The target is a Cache domain-containing protein from Pseudomonas.

Target sequence: MQGDVQAAECFMFDTLQRDQRFELFYLVDRTGTQISENIGLEKDSASPNCKGRNWVQRPWFREVAEHLTSHITPAYRSSATDAFCITVSVPIFAANGQLHRVLAADVRLSALV

Starting antibody Fv, numbered sequentially along each chain: VH: QVQLQESGPGLVKPSETLSLTCTVSGFSIDNEDLHWVRQAPGKGLEWLGVIQPGGSAQYNTPFTSRLTISVDTSKNQFSLKLSSVTAADTAVYYCAREINRAFYHWGQGTLVTVSS VL: EIVLTQSPDFQSVTPKEKVTITCRASQSVFFFLHWYQQKPDQSPKLLIKHYKVTLSGIPSRFSGSGSGTDFTLTINSLEAEDAATYYCQQTSNDPLTFGQGTKLEIK

Computed backbone of the complex, before any changes:
Amino acid sequence: MQGDVQAAECFMFDTLQRDQRFELFYLVDRTGTQISENIGLEKDSASPNCKGRNWVQRPWFREVAEHLTSHITPAYRSSATDAFCITVSVPIFAANGQLHRVLAADVRLSALV
Amino acid sequence: QVQLQESGPGLVKPSETLSLTCTVSGFSIDNEDLHWVRQAPGKGLEWLGVIQPGGSAQYNTPFTSRLTISVDTSKNQFSLKLSSVTAADTAVYYCAREINRAFYHWGQGTLVTVSS
Amino acid sequence: EIVLTQSPDFQSVTPKEKVTITCRASQSVFFFLHWYQQKPDQSPKLLIKHYKVTLSGIPSRFSGSGSGTDFTLTINSLEAEDAATYYCQQTSNDPLTFGQGTKLEIK
Repeated sequence: MQGDVQAAECFMFDTLQRDQRFELFYLVDRTGTQISENIGLEKDSASPNCKGRNWVQRPWFREVAEHLTSHITPAYRSSATDAFCITVSVPIFAANGQLHRVLAADVRLSALV
Repeated sequence: QVQLQESGPGLVKPSETLSLTCTVSGFSIDNEDLHWVRQAPGKGLEWLGVIQPGGSAQYNTPFTSRLTISVDTSKNQFSLKLSSVTAADTAVYYCAREINRAFYHWGQGTLVTVSS
Repeated sequence: EIVLTQSPDFQSVTPKEKVTITCRASQSVFFFLHWYQQKPDQSPKLLIKHYKVTLSGIPSRFSGSGSGTDFTLTINSLEAEDAATYYCQQTSNDPLTFGQGTKLEIK
């Protein structure tokens, strides 16, 4: 049940450690509901808990769900880190070819220089 | 600013029910994983249980028959009831808020003594 | 149930020394290992989440390392204010468990 989400969280954490450009990873289901924890370098205890929130109206989800391809947002201020970032998102497909999940990552703008 | 505060009777008689309330400010408890932890005098920390969004609760195995955790979202409070207490239940009780699986915010704790 | 075993149980330490506290899990907890500091008559305070990520406001002398089953909290140059009991906690599997604690005192 939580095993495949927990495995994805481990992959996210490992990837974050290997690639300093990434600040935050999160996973949502096909309806836009966040099913993973925020996995990242978040150090501030004031950040809201995001697991269970719905992100259907955010471009990083909507564009992936509509076009079934990866998406890169313009720069924006992250609600999770209060820093300017971009979000990269990719579809994850089920064995039957339908959209199963969307994996998203925030990249801090300072890391792109 | 985030604050959690435990309240309830400091003295409970054996065989009765220990009842505590955690009052929360600085965030809404609607979408939070909220925990109870206790610490017997001079001992370590013991996880009691959690209440999750939607009202689902999980309890540590020794407490499954005696422990109830509940939430009152209109008061921004969650509660602990532990029935059939003995002297072994004497402890400081903490409420805590989980973010990303770690306990970021803790109440100051309240000592509950079980004594005749 | 995952048992976390800390070492040492107690250590008396001279200021400015390096202190190492270990936490060993009875099975892998992956990266879901956290460290808390508890000073006398206070609630626990989260120092480090996910075994190595130091929280805002935590002095840089605190660091965490490890993998899977073996984790270490290091205080590079102990200060008097660091006298406290330190707990590891795993949140990989229910029931959530804490180590038995390591008490540090200043000589």

Every structure and binding outcome here comes from prediction, and none from measurement.

Problem: Does the mutant with heavy-chain I99Q and light-chain F31E lose or gain affinity relative to the start?

Solution: It is predicted to lose a great deal. Light-chain F31 packs against target E9, C10, F13 and I39, while heavy-chain I99 only grazes target S45, S47 and N49. The mutant has no reliable pose. Putting a negative charge on a largely hydrophobic patch, beside target E9, is a likely cost, though the swaps are not separated. The start remains the working design.

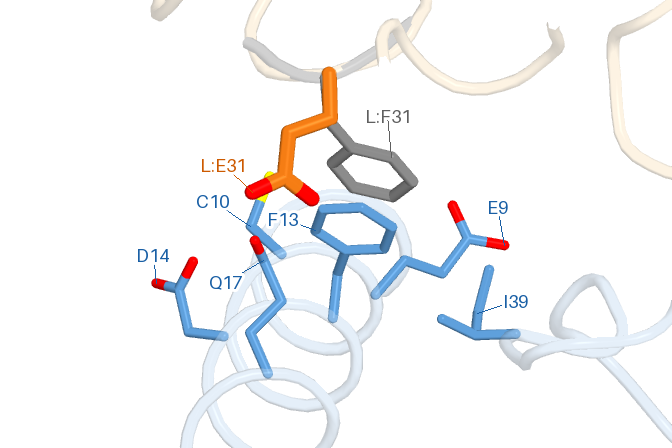
Light-chain F31E is laid onto the earlier pose near target E9, C10, F13 and I39, with the old side chain gray, the new one orange and target residues blue. Throughout, dashed lines are the polar contacts of just the one model drawn; a bond that most other predictions lack is treated as absent in the text.

Problem: Do heavy-chain N100K and Y104Q favour binding or disfavour it?

Solution: They strongly disfavour it in the prediction. Heavy-chain N100 hydrogen-bonds to the backbone of target N38, and heavy-chain Y104 brushes target D44 and S45. The new contacts are uncertain, but a long lysine may be unable to reproduce asparagine's short-range bond.

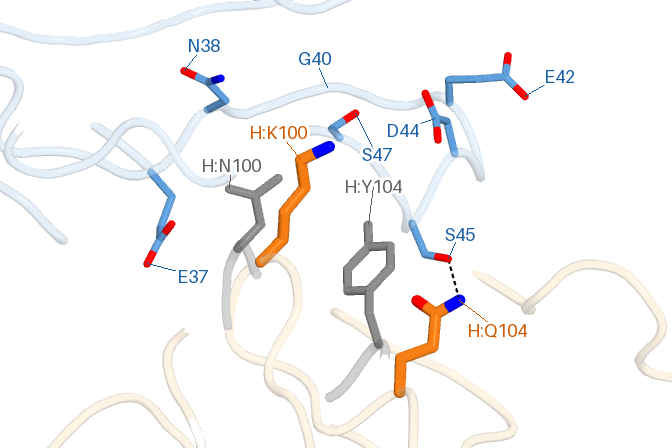
Heavy-chain N100K and Y104Q appear with target E37, N38, D44 and S45.

Problem: Would heavy-chain I99L and N100Y, with light-chain T54Y, make binding worse or better?

Solution: Worse, as modelled. Heavy-chain I99 and light-chain T54 make only glancing contacts, the latter with target K43. The mutant cannot be placed with confidence. Losing the bond from heavy-chain N100 to target N38 is one possible cause, but any of the swaps could contribute.

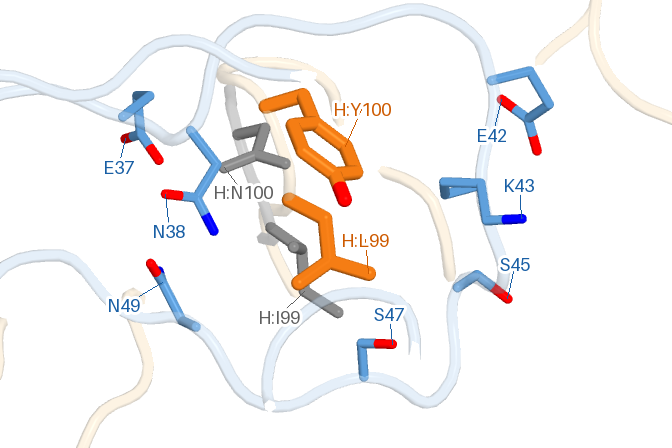
Heavy-chain N100Y and I99L appear with target E37, N38, S45, S47 and N49.

Problem: How would heavy-chain R101Y and Y104E change engagement with the target?

Solution: They are expected to weaken it greatly. Heavy-chain R101 forms a salt bridge with target E9 and rests against target E37. Tyrosine cannot keep that charge pairing, and heavy-chain E104 may be repelled by target D44. Both swaps seem ill suited to this acidic surface, though no dependable pose confirms it.

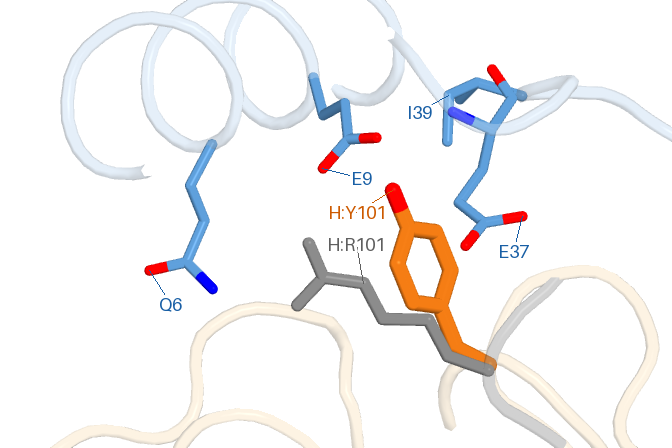
Heavy-chain R101Y is laid onto the earlier pose near target Q6, E9, E37 and I39.

Problem: Is light-chain F32H affinity-enhancing, affinity-reducing or affinity-neutral?

Solution: Affinity-reducing, by prediction. Light-chain F32 lies against Q6 in a target helix, and with histidine the complex has no convincing pose. Since this swap stands alone, it suggests that a smaller, more polar ring packs less well here.

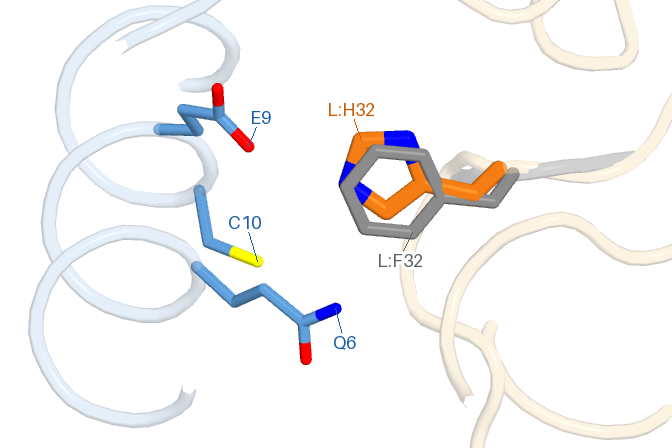
Light-chain F32H appears with target Q6, E9 and C10.

Problem: Does the mutant with heavy-chain G54S and Y104E lose or gain affinity relative to the working design?

Solution: It loses predicted affinity. Heavy-chain G54 has no consistent target contact, and heavy-chain Y104 skims target D44 and S45. The new contacts are unresolved. Glutamate may repel target D44, or serine may strain a loop that needs glycine's flexibility.

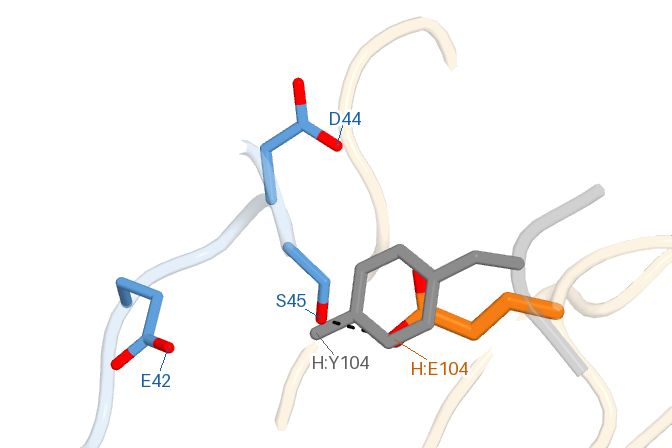
Heavy-chain Y104E appears with target E42, D44 and S45.

Problem: Does light-chain S56E favour binding or disfavour it?

Solution: It favours modelled binding and joins the working design. Serine and glutamate alike only graze target K43 and D44, and elsewhere a backbone hydrogen bond between light-chain S92 and target Q6 disappears. Attraction to target K43 is conceivable, but the contacts do not explain the gain.

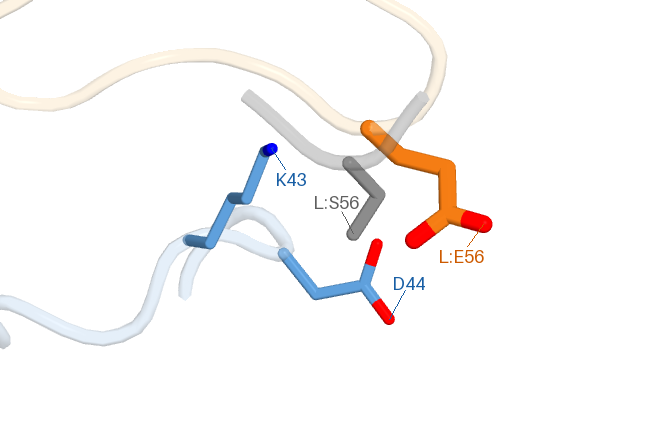
Light-chain S56E appears with target K43 and D44.

Problem: Would heavy-chain N100Q with light-chain S92D make binding worse or better?

Solution: Much worse, the prediction says. In the working design, heavy-chain N100 has a backbone hydrogen bond with target E37, and light-chain S92 hydrogen-bonds to target Q6. No trustworthy pose emerges for the mutant. Glutamine may be too long for its site, and aspartate may be a poorer partner for target Q6 than serine.

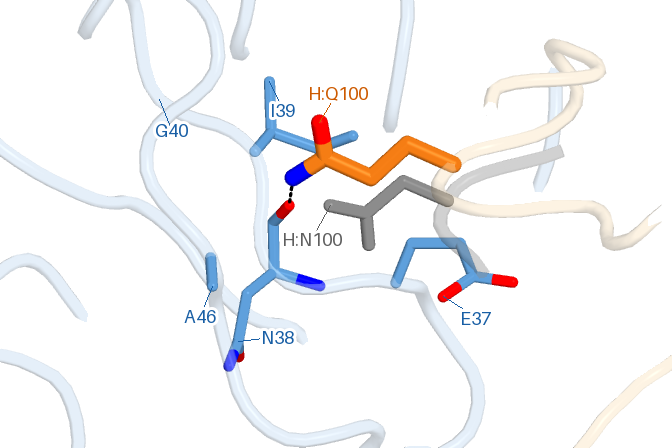
Heavy-chain N100Q appears with target E37, N38, I39 and G40.

Problem: How would heavy-chain N100K alone change engagement?

Solution: It sharply weakens computed engagement. Asparagine's backbone bond with target E37 gives way to an uncertain pose, even though target E37 and E42 might seem to welcome a positive charge. Lysine, glutamine and tyrosine all occur here in losing mutants, suggesting limited room, but only lysine is tested alone.

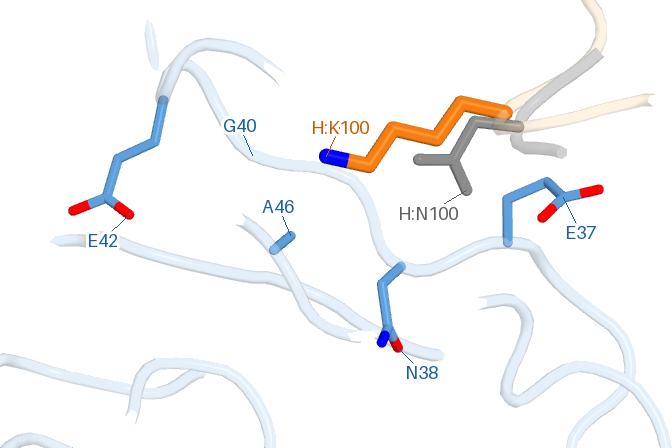
Heavy-chain N100K appears with target E37, N38, G40 and E42.

Problem: Is heavy-chain Y104F with light-chain T54D affinity-enhancing, affinity-reducing or affinity-neutral?

Solution: It is predicted to be affinity-enhancing, and both swaps are kept. Heavy-chain F104 packs against target A46, which tyrosine only brushes, perhaps because a ring without the hydroxyl better suits alanine's methyl group. Light-chain D54 keeps threonine's packing with target K43 and adds a complementary charge. Heavy-chain N100 also regains its bond to the backbone of target N38. Neither swap can take sole credit.

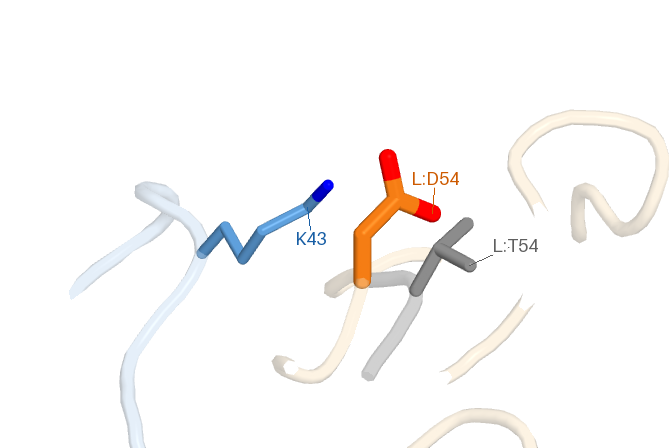
Light-chain T54D appears with target K43.

Problem: Does the mutant with light-chain F31V and K52R lose or gain affinity?

Solution: Its predicted affinity falls steeply. Light-chain F31 and K52 both lean on target F13, and the lysine also hydrogen-bonds to target Q17. The mutant's placement is unclear. Valine probably covers too little of the hydrophobic patch, while arginine keeps the charge but may disturb the fit.

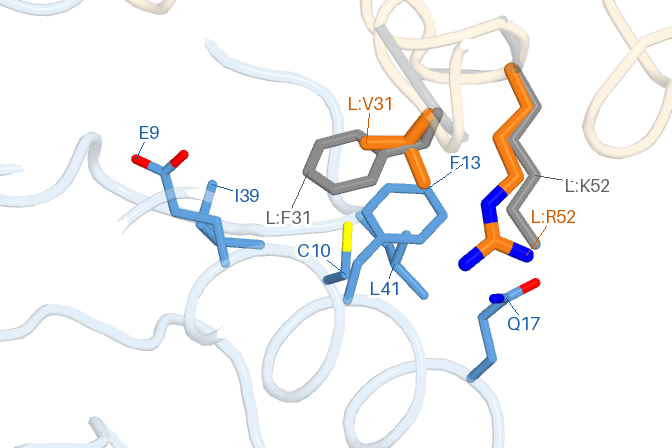
Light-chain F31V and K52R are laid onto the earlier pose near target C10, F13, Q17 and I39.

Problem: Do light-chain F31W and S92T favour binding or disfavour it?

Solution: They heavily disfavour it, as computed. Both keep the general chemistry but add bulk, one where light-chain F31 meets target E9, C10, F13 and I39, the other where light-chain S92 bonds to target Q6. Crowding at either site is plausible, though there is no reliable pose to show it.

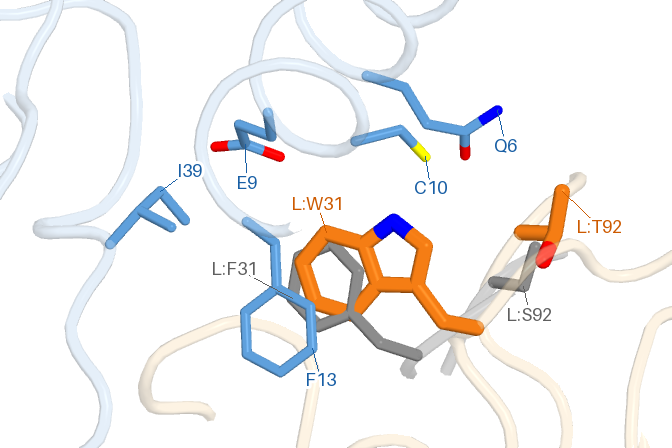
Light-chain F31W and S92T appear with target Q6, E9, C10, F13 and I39.

Problem: Would light-chain F31I and L55Q make binding worse or better?

Solution: Far worse, by prediction. Light-chain L55 has only slight contact with target K43 and D44, so suspicion falls on losing the light-chain F31 ring, although the new contacts are unknown. Isoleucine is hydrophobic but offers no flat face to target F13. Every replacement of this phenylalanine accompanies a large loss, always alongside another swap.

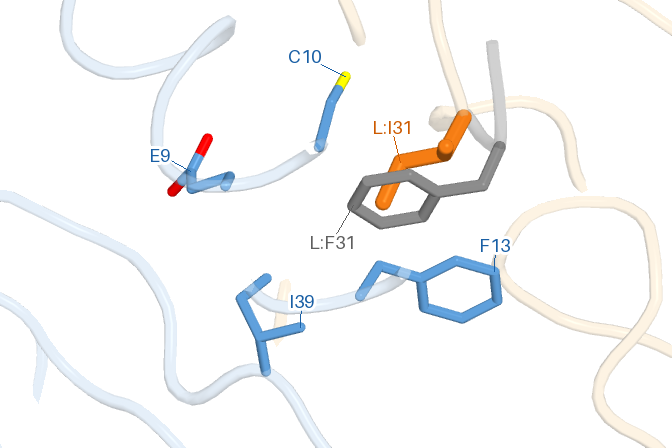
Light-chain F31I appears with target E9, C10, F13 and I39.

Problem: How would heavy-chain N31Q with light-chain V53P change engagement?

Solution: Modelled engagement becomes much weaker. Heavy-chain N31 hydrogen-bonds to the backbone of target K51, and light-chain V53 sits against target L41. The mutant yields no clear pose. Glutamine may overshoot the bond, and proline may distort the light-chain loop that also meets target F13 and Q17.

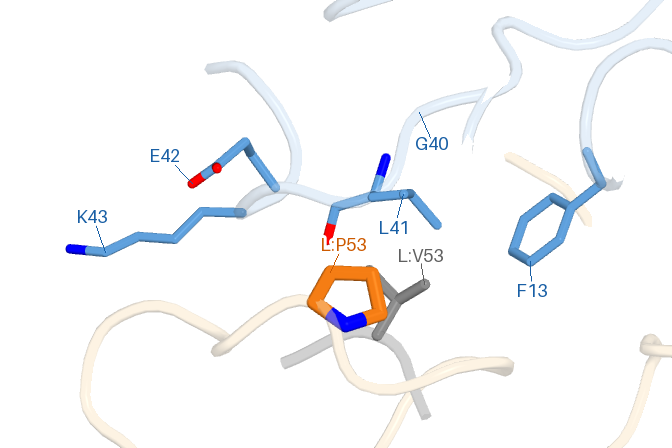
Light-chain V53P appears with target F13, L41 and K43.

Problem: Is heavy-chain E32D with light-chain F32Y and L55I affinity-enhancing, affinity-reducing or affinity-neutral?

Solution: Affinity-enhancing in the prediction, and all three swaps are kept. Light-chain Y32 still packs against target Q6 and trades packing with target C10 for a hydrogen bond to target E9. Heavy-chain D32 preserves the bond to target N49, and light-chain I55, like leucine, grazes target K43 and D44. Elsewhere, heavy-chain R101 loses a hydrogen bond to target Q6. The tyrosine hydroxyl is a plausible source of the gain, but its effect is not isolated.

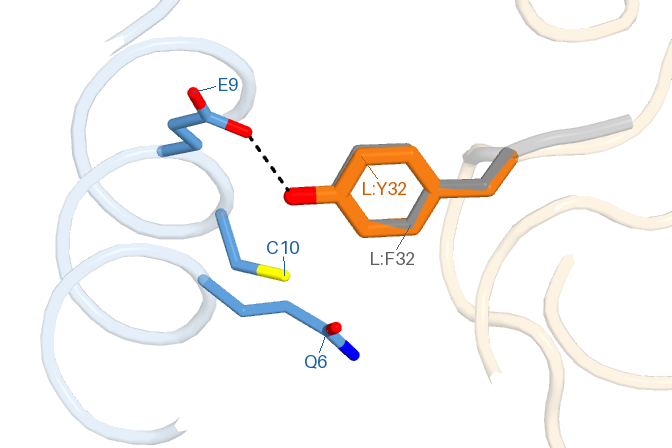
Light-chain F32Y appears with target Q6, E9 and C10.

The best design overall carries heavy-chain E32D and Y104F with light-chain F32Y, T54D, L55I and S56E. It has a confidently modelled interface and is predicted to bind far better than the start.

Final sequence: VH: QVQLQESGPGLVKPSETLSLTCTVSGFSIDNDDLHWVRQAPGKGLEWLGVIQPGGSAQYNTPFTSRLTISVDTSKNQFSLKLSSVTAADTAVYYCAREINRAFFHWGQGTLVTVSS VL: EIVLTQSPDFQSVTPKEKVTITCRASQSVFFYLHWYQQKPDQSPKLLIKHYKVDIEGIPSRFSGSGSGTDFTLTINSLEAEDAATYYCQQTSNDPLTFGQGTKLEIK

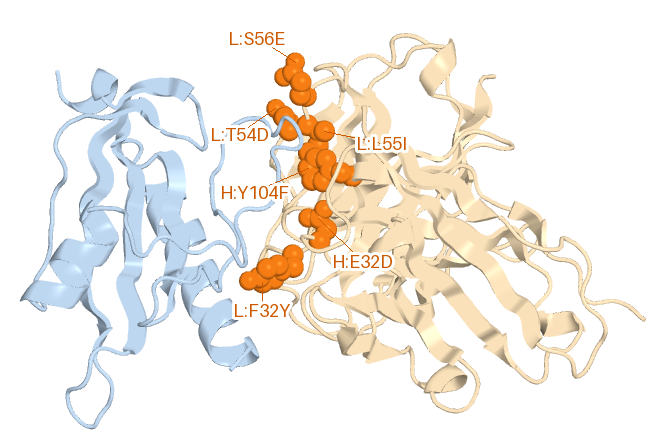
The whole final complex shows the target in pale blue, the binder in pale orange and side chains that differ from the start as orange spheres.

Against the target's helical face, the predictions favour aromatic rings: light-chain F31 on the patch around target F13, supported by light-chain F30, H50 and Y51, and light-chain Y32 reaching target E9. They also favour keeping the polar partners: positive heavy-chain R101 for target E9, light-chain K52 for target Q17 and light-chain S92 for target Q6.

Along the target's loop, they favour compact heavy-chain N100, although it shows no steady contact in the final model, and a hydrogen-bonding partner for target N49 at heavy-chain 32. Hydrophobic heavy-chain I99 and F104 and light-chain V53 supply packing, while acidic light-chain D54 and E56 lie beside target K43.

With the caveat that most swaps are tested in combination, the predictions argue against replacing light-chain F31, shrinking the ring at light-chain 32, enlarging heavy-chain N100, removing the charge of heavy-chain R101, or placing glutamate or glutamine at heavy-chain 104 or proline at light-chain 53.